# Designing a minibinder against a WGR domain-containing protein

The target was a WGR domain-containing protein from Pseudomonadota.

Target sequence: MLKLYKLSDGGGQYWETWEEASGVHRVHWGELGTIGESRIVRSTLFSKAEAQIQKEIDSLVPIGFLPIEPEDHAILMIEYAIEGMGSESDLRKRHALEDRMNETLGWSGLGACDGGSIGSGTMEVCNFVVSFELAKRAIEADLAGTEFADYTRIYCEGADDESLSPERAPE

Starting binder: DERRRFYLLVRGQGRLIEVDAASVREGGFFRRVRELAARFDVEFYPDSLSDAEVLEALREAYERRR

Predicted structure:
């Protein structure tokens, strides 16, 4: 799996690829926070799928697409109130939300769910995202009207939500 | 399966943290573990826990005086 980004103030573009099955690769791209587009890449008589994908990567790097390091992601937390240390139904809800966040953030190029926590009156889902503000908006829109809409807050853990800055662009 | 989870009990906070093993390769797991272990008494569980085991670990941590 490889994810590349070309970031700008308040937005950007993503391009990613992964192997869905042996010899079957998906390429997925778009504007950050949108579903974007995808296609399947398979080997042909004249070109292996991996070579076709590498050719596309080679065309993206010169125009400013880069990987983003884990330490350059923002940690976005979605917090819920629970009673005491929680229940099995709380854990099932949190795990369902973790799966949902992987889908929502992944298909919009914004990031992925890292897991969560439970105890002491709260449970939280932890997400690594490339833009806190874009991810927060996407999550609020996705969760509205669902069983997950009762979060108490969505916040950036630690320092700020390290939006990507020019210092991380390639030289 | 690369979707294994890791579990950290934060005793002083009465809180159990689940981290996706995929984020270990991305460095997220080590970032969280290091930050938590620097500030709190953390017990690491190398094996997967069921929901019942998670709740039991939390009850034991909250009620015990170790």
């Amino acid at each position: 799996m490889l994810k590349l980004y070309k970031l700008s103030d308040g937005g950007g573009q993503y391009w990613e690829t992964w192997e869905e099955a042996s010899g079957v690769h998906r390429v997925h791209w778009g504007e950050l926070g949108t579903i974007g587009e995808s296609r399947i890449v398979r080997s042909t008589l004249f070109s292996k799928a991996e070579a076709q994908i590498q050719k596309e990567i080679d065309s993206l790097v010169p125009i400013g697409f880069l990987p983003i390091e884990p330490e350059d992601h923002a940690i976005l937390m979605i917090e819920y109130a629970i009673e005491g240390m929680g229940s099995e139904s709380d854990l099932r809800k949190r795990h369902a939300l973790e799966d949902r966040m992987n889908e929502t953030l992944g298909w919009s190029g914004l990031g992925a769910c890292d897991g969560g926590s439970i105890g002491s009156g709260t449970m939280e889902v932890c997400n690594f995202v490339v833009s806190f503000e874009l991810a927060k908006r996407a999550i609020e829109a996705d969760l509205a009207g669902t069983e997950f809409a009762d979060y108490t807050r969505i916040y950036c853990e630690g320092a700020d939500d390290e939006s990507l800055s020019p210092e991380r662009a390639p030289e | 399966d690369e979707r294994r989870r890791f579990y950290l009990l934060v005793r002083g906070q009465g809180r159990l943290i689940e981290v996706d093993a995929a984020s270990v390769r991305e460095g997220g797991f080590f970032r969280r573990v290091r930050e938590l272990a620097a500030r709190f008494d953390v017990e690491f569980y190398p094996d997967s826990l069921s929901d019942a085991e998670v709740l039991e670990a939390l009850r034991e941590a909250y009620e015990r005086r170790r």

All structures and changes in binding described here were computed, not measured.

## Step 1: L to Q at position 58

In the binder's second helix, L58 rested against target M85 and I118. Mutating it to Q was predicted to impair binding. The variant could not be placed reliably on the target, but a polar amide probably suited these hydrophobic neighbours poorly.

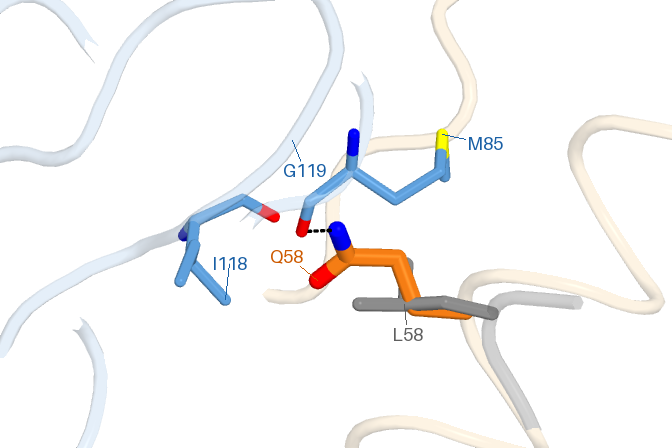
L to Q at position 58, with the old side chain gray, the new one orange and target M85, I118 and G119 blue. Here and below, any dashes link polar atoms that lie close in one sampled model; some don't hold up in repeat predictions, and the text doesn't count them.

## Step 2: A to S at position 22

The binder's loop residue A22 had no lasting contact with the target. The S variant outperformed the starting design in silico and became the current lead. S22 made no stable contact either, so the contacts left the gain unexplained.

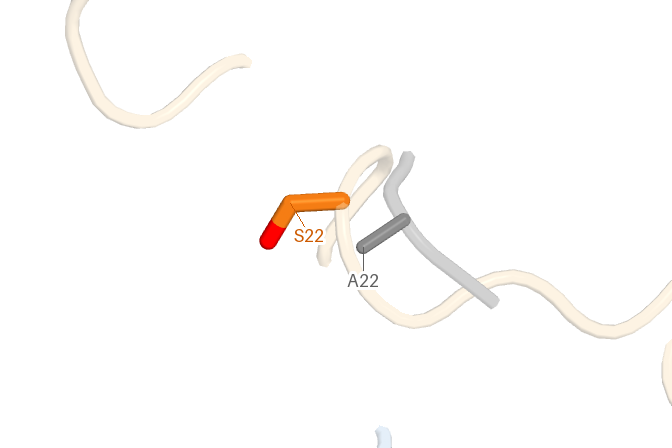
A to S at position 22, with no target residue near enough to draw.

## Step 3: R to K at position 31 and A to K at position 52

Binder R31, in the first helix, grazed target E71, while A52, in the second, grazed target E88. Making both K was predicted to diminish binding sharply. K31 formed a salt bridge with target D161, and K52 still only brushed E88. A new salt bridge was thus no guarantee of improvement, though neither mutation could be blamed alone.

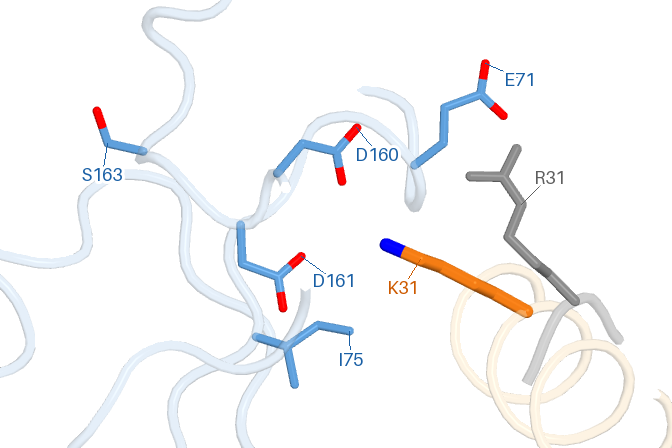
R to K at position 31, near target E71, I75, D160 and D161.

## Step 4: R to Q at position 5 and R to F at position 39

On the binder's first strand, R5 formed a salt bridge with target E98 and lay near the like-charged target R94. R39, in its first helix, had no regular partner. The double mutant was far inferior by the score and had no dependable pose. Removing the charge that paired with E98 was one possible cause.

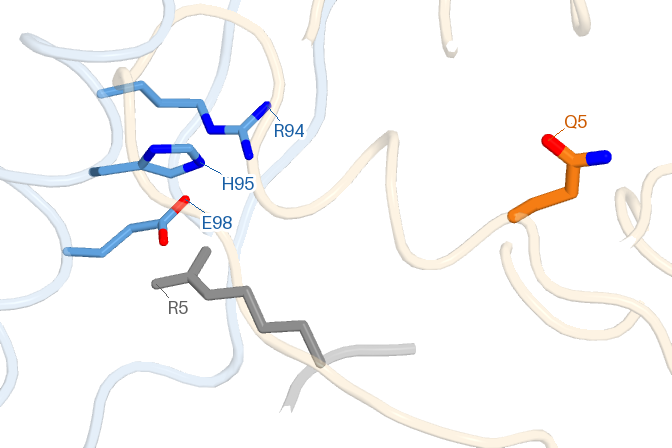
R to Q at position 5, overlaid on the earlier pose beside target R94, H95 and E98.

## Step 5: G to P at position 14 and Y to D at position 62

The backbone of binder loop residue G14 hydrogen-bonded to target S120, and Y62, in the second helix, leaned on target M85. Together the mutations were predicted to boost binding, and both were kept. P14 touched M85 and added a backbone-to-backbone hydrogen bond with S120, while D62 stayed against M85. Proline may have stiffened the loop, but its contribution was not isolated.

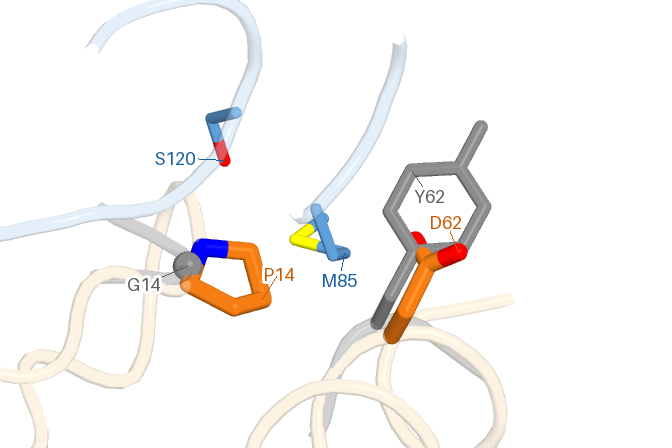
G to P at position 14 and Y to D at position 62, with target M85 and S120.

## Step 6: E to H at position 18

E18, on the binder's second strand, made a salt bridge with target R94 and a backbone hydrogen bond with target G116. With H here, the design underperformed the current lead in silico. The backbone bond survived but the salt bridge did not, suggesting that the negative charge mattered.

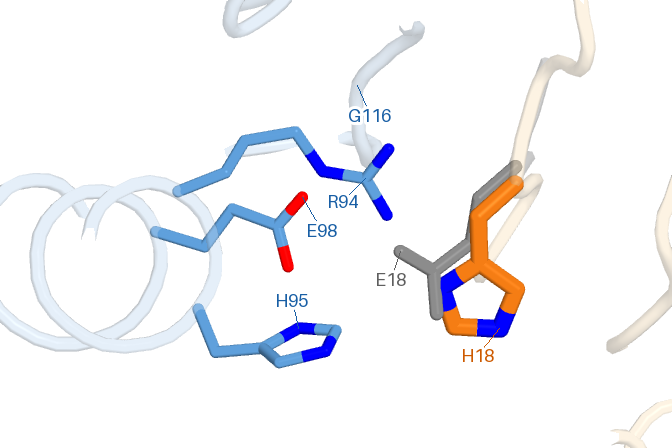
E to H at position 18, with target R94, H95, E98 and G116.

## Step 7: V to F at position 54

V54, in the binder's second helix, sat against target L91. Substituting F was predicted to impair binding severely. No trustworthy pose emerged; the ring, although hydrophobic, may have been too bulky for the space.

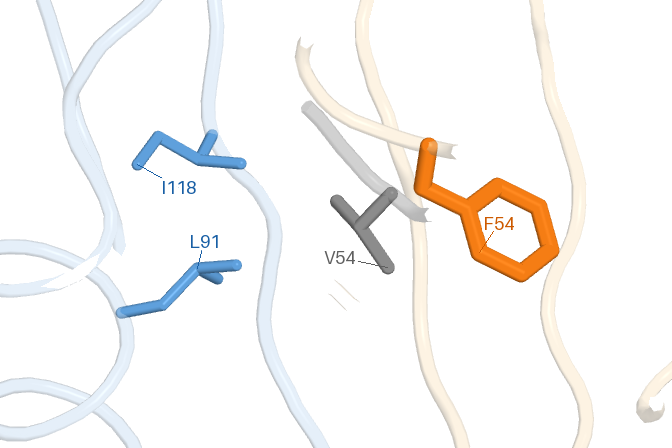
V to F at position 54, beside target L91 and I118.

## Step 8: D to R at position 62

Binder D62 lay against target M85. By the score, the R variant was far inferior to the current lead. R62 only skimmed M85, and the binder shifted on the target. A long, positive side chain apparently fitted this end of the helix poorly.

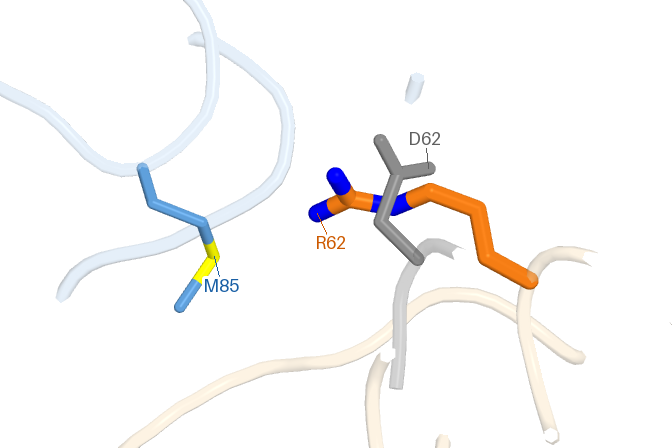
D to R at position 62, next to target M85.

## Step 9: D to K at position 20

D20, on the binder's second strand, touched target D114 and shared a backbone hydrogen bond with it. The mutation to K was predicted to diminish binding. K20 kept those contacts, reached target E98 and C113, and formed a salt bridge with target D99. However, the binder moved and its P14 lost the backbone-to-backbone bond with target S120, so distant losses may have outweighed local gains.

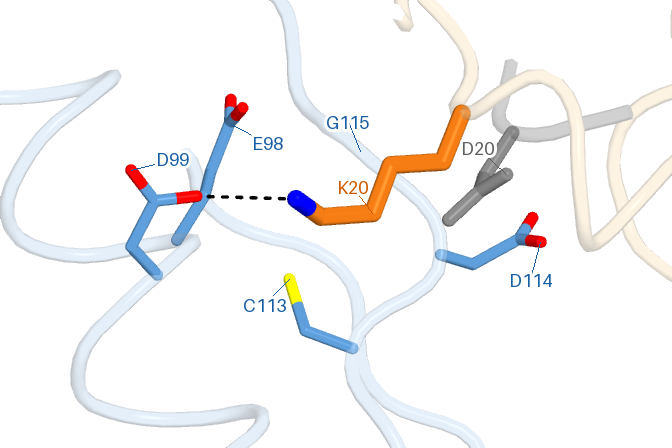
D to K at position 20, among target E98, D99, C113 and D114.

## Step 10: G to Y at position 27 and L to V at position 58

Binder G27, in the first helix, lightly touched target P70, while L58 nestled against target M85, I118 and G119. This pair of mutations underperformed badly in silico, and the pose was uncertain. Crowding by tyrosine, looser packing by the shorter valine, or both could have been responsible.

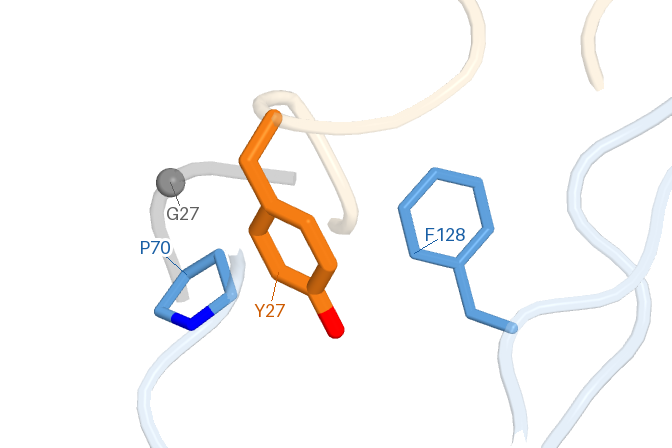
G to Y at position 27, with target P70 and F128.

## Step 11: Q to L at position 13

The binder's loop residue Q13 made only glancing contact with target S120. Changing it to L left predicted binding about the same, and the mutation was not kept. The L13 backbone gained a hydrogen bond to S120 while its neighbour P14 lost one, perhaps an even trade.

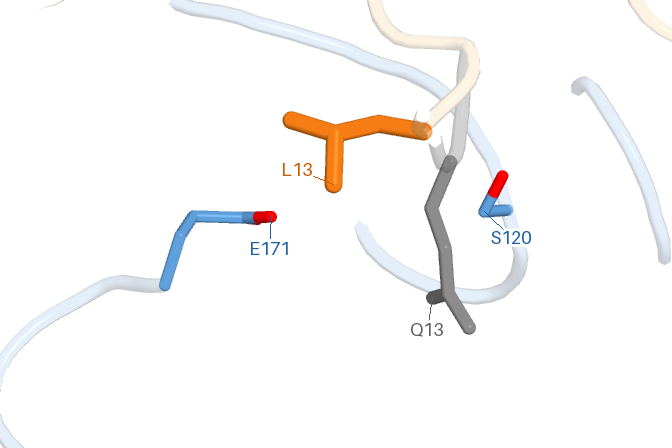
Q to L at position 13, with target S120 and E171.

## Step 12: Q to P at position 13

Binder Q13, still just brushing target S120, was next changed to P. This was predicted to improve binding, and the variant became the current lead. P13 hardly touched S120 either. Elsewhere, binder E18 gained a hydrogen bond to target H95 and binder E26 met target P70, while some contacts with target S120 and T122 disappeared. The benefit plausibly came from restraining the loop.

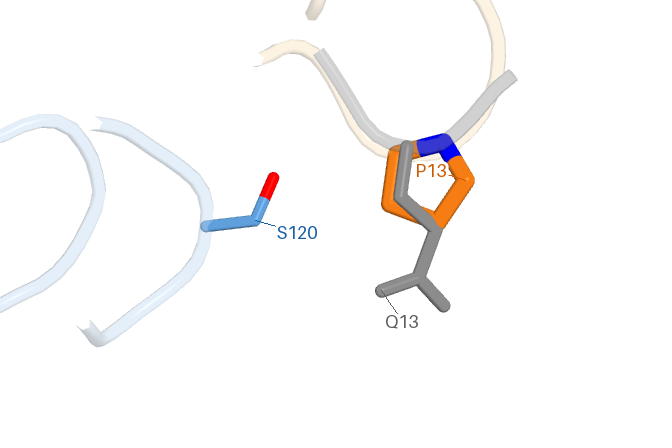
Q to P at position 13, beside target S120.

## Step 13: S to P at position 48 and V to R at position 54

Binder S48, in a loop, had no consistent target contact, whereas V54 pressed on target L91. The combined mutations were predicted to diminish binding greatly. P48 found no partner, and R54 retained L91 and hydrogen-bonded to target H95. As in step 7, a large residue at position 54 may have been unwelcome, although the proline could also have contributed.

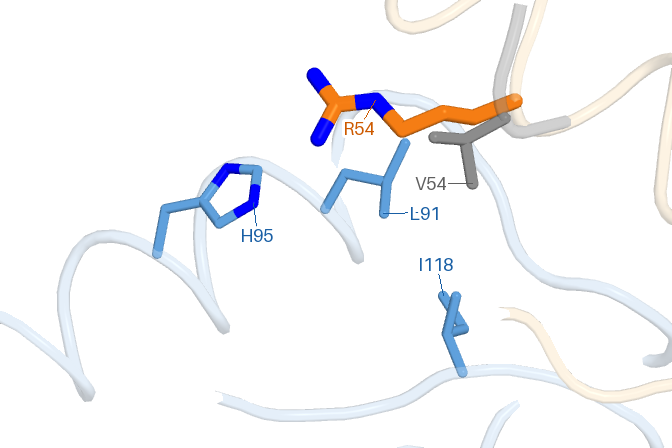
V to R at position 54, with target L91, H95 and I118.

## Step 14: R to K at position 32

R32, in the binder's first helix, lay against target C126. The K variant roughly matched the current lead in silico and was not adopted. K32 exchanged that contact for salt bridges with target E124 and E157. Their benefit may have been offset by the lost packing and the cost of stripping water from charges.

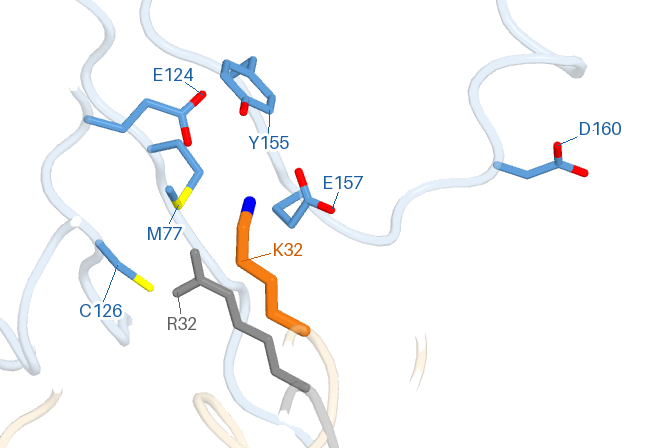
R to K at position 32, near target E124, C126 and E157.

## Step 15: E to L at position 18

Binder E18 now engaged target R94 through packing and a salt bridge, and hydrogen-bonded to target H95 and the G116 backbone. Replacing it with L was predicted to impair binding heavily. L18 kept the backbone bond and touched target G115, but lost R94 and H95. The pose shifted, parting binder R5 from target E98 and breaking binder D20's backbone bond with target D114. The glutamate probably helped hold the strand in place.

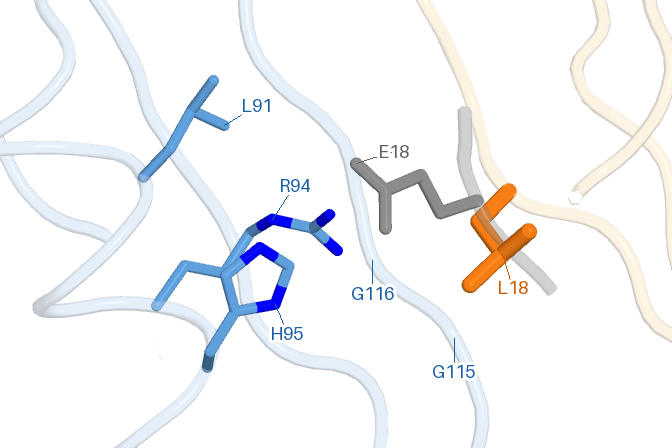
E to L at position 18, with target R94, H95, G115 and G116.

## Step 16: F to Y at position 29

F29, in the binder's first helix, scarcely reached target D114 and F128. With Y, predicted binding was essentially unchanged, so F stayed. Y29 contacted target D114, G115, G116 and C126 and made a backbone-mediated hydrogen bond with D114. Losses elsewhere, including binder E26's contact with target P70, may have cancelled these gains.

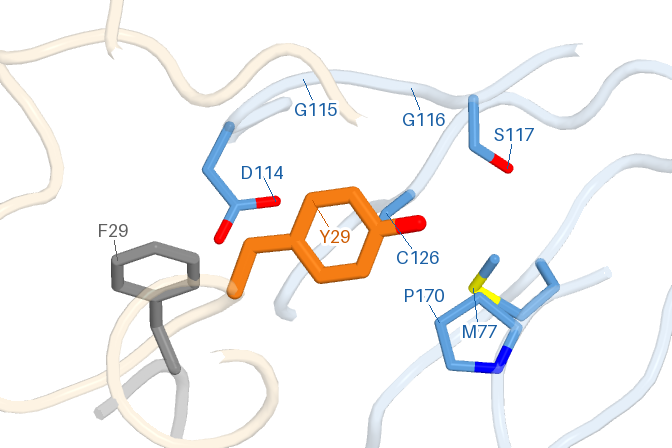
F to Y at position 29, with target D114, G115, G116 and C126.

## Step 17: P to R at position 13 and I to E at position 17

Binder P13 grazed target S120, and I17, on the second strand, rested on target S117. The double mutant was far inferior by the score and could not be positioned with confidence. Burying a charge at position 17 or freeing the loop might explain this, but the two were not separated.

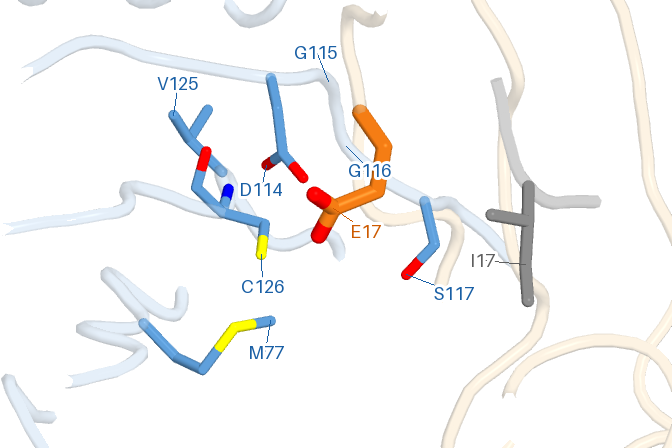
I to E at position 17, overlaid on the earlier pose near target M77, S117 and C126.

## Step 18: R to E at position 15 and E to R at position 18

On the binder's second strand, R15 lay along target S117 and I118 and hydrogen-bonded to target S117, T122 and the G119 backbone. Binder E18 held target R94, H95 and G116. Swapping their charges underperformed by a wide margin in silico. The pose shifted, E15 kept only S117 and approached the like-charged target E124, and R18 retained just its backbone bond. Each reversed charge probably opposed its surroundings, though their separate costs were unknown.

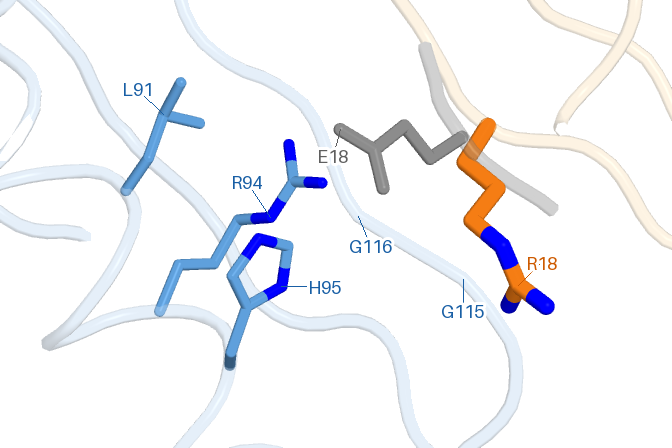
E to R at position 18, with target R94, H95 and G116.

## The resulting design and what the target favored

The best design carried A to S at position 22, G to P at position 14, Y to D at position 62 and Q to P at position 13. It far outperformed the starting binder in silico, with a confidently modelled interface.

Final binder: DERRRFYLLVRGPPRLIEVDASSVREGGFFRRVRELAARFDVEFYPDSLSDAEVLEALREADERRR

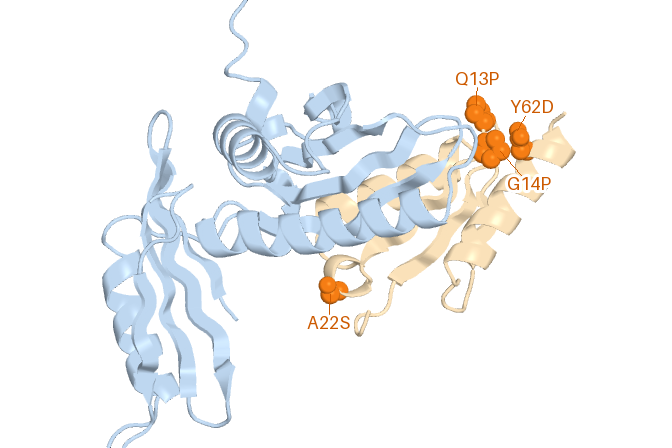
The final complex, with the target pale blue, the binder pale orange and side chains that differ from the start as orange spheres.

The predictions favored a binder strand whose positions 16, 18 and 20 paired, backbone to backbone, with target I118, G116 and D114. The clearest side-chain preference on that strand was for E18, facing target R94 and H95. Binder R5, R15 and I17 also appeared worth keeping, although they were changed only in double mutants.

On the binder's second helix, the predictions favored compact, hydrophobic V54 against target L91, and L58 against target M85 and I118. In the loop near target S120, they favored proline at binder position 13, while P14 and D62 were introduced only as a pair.

They disfavored bulk at binder position 54, a polar residue at 58, loss of the acid at 18, and a positive side chain at 20 or 62. Extra contacts or salt bridges did not reliably improve predicted binding, and every variant with a clear shift in pose fared worse.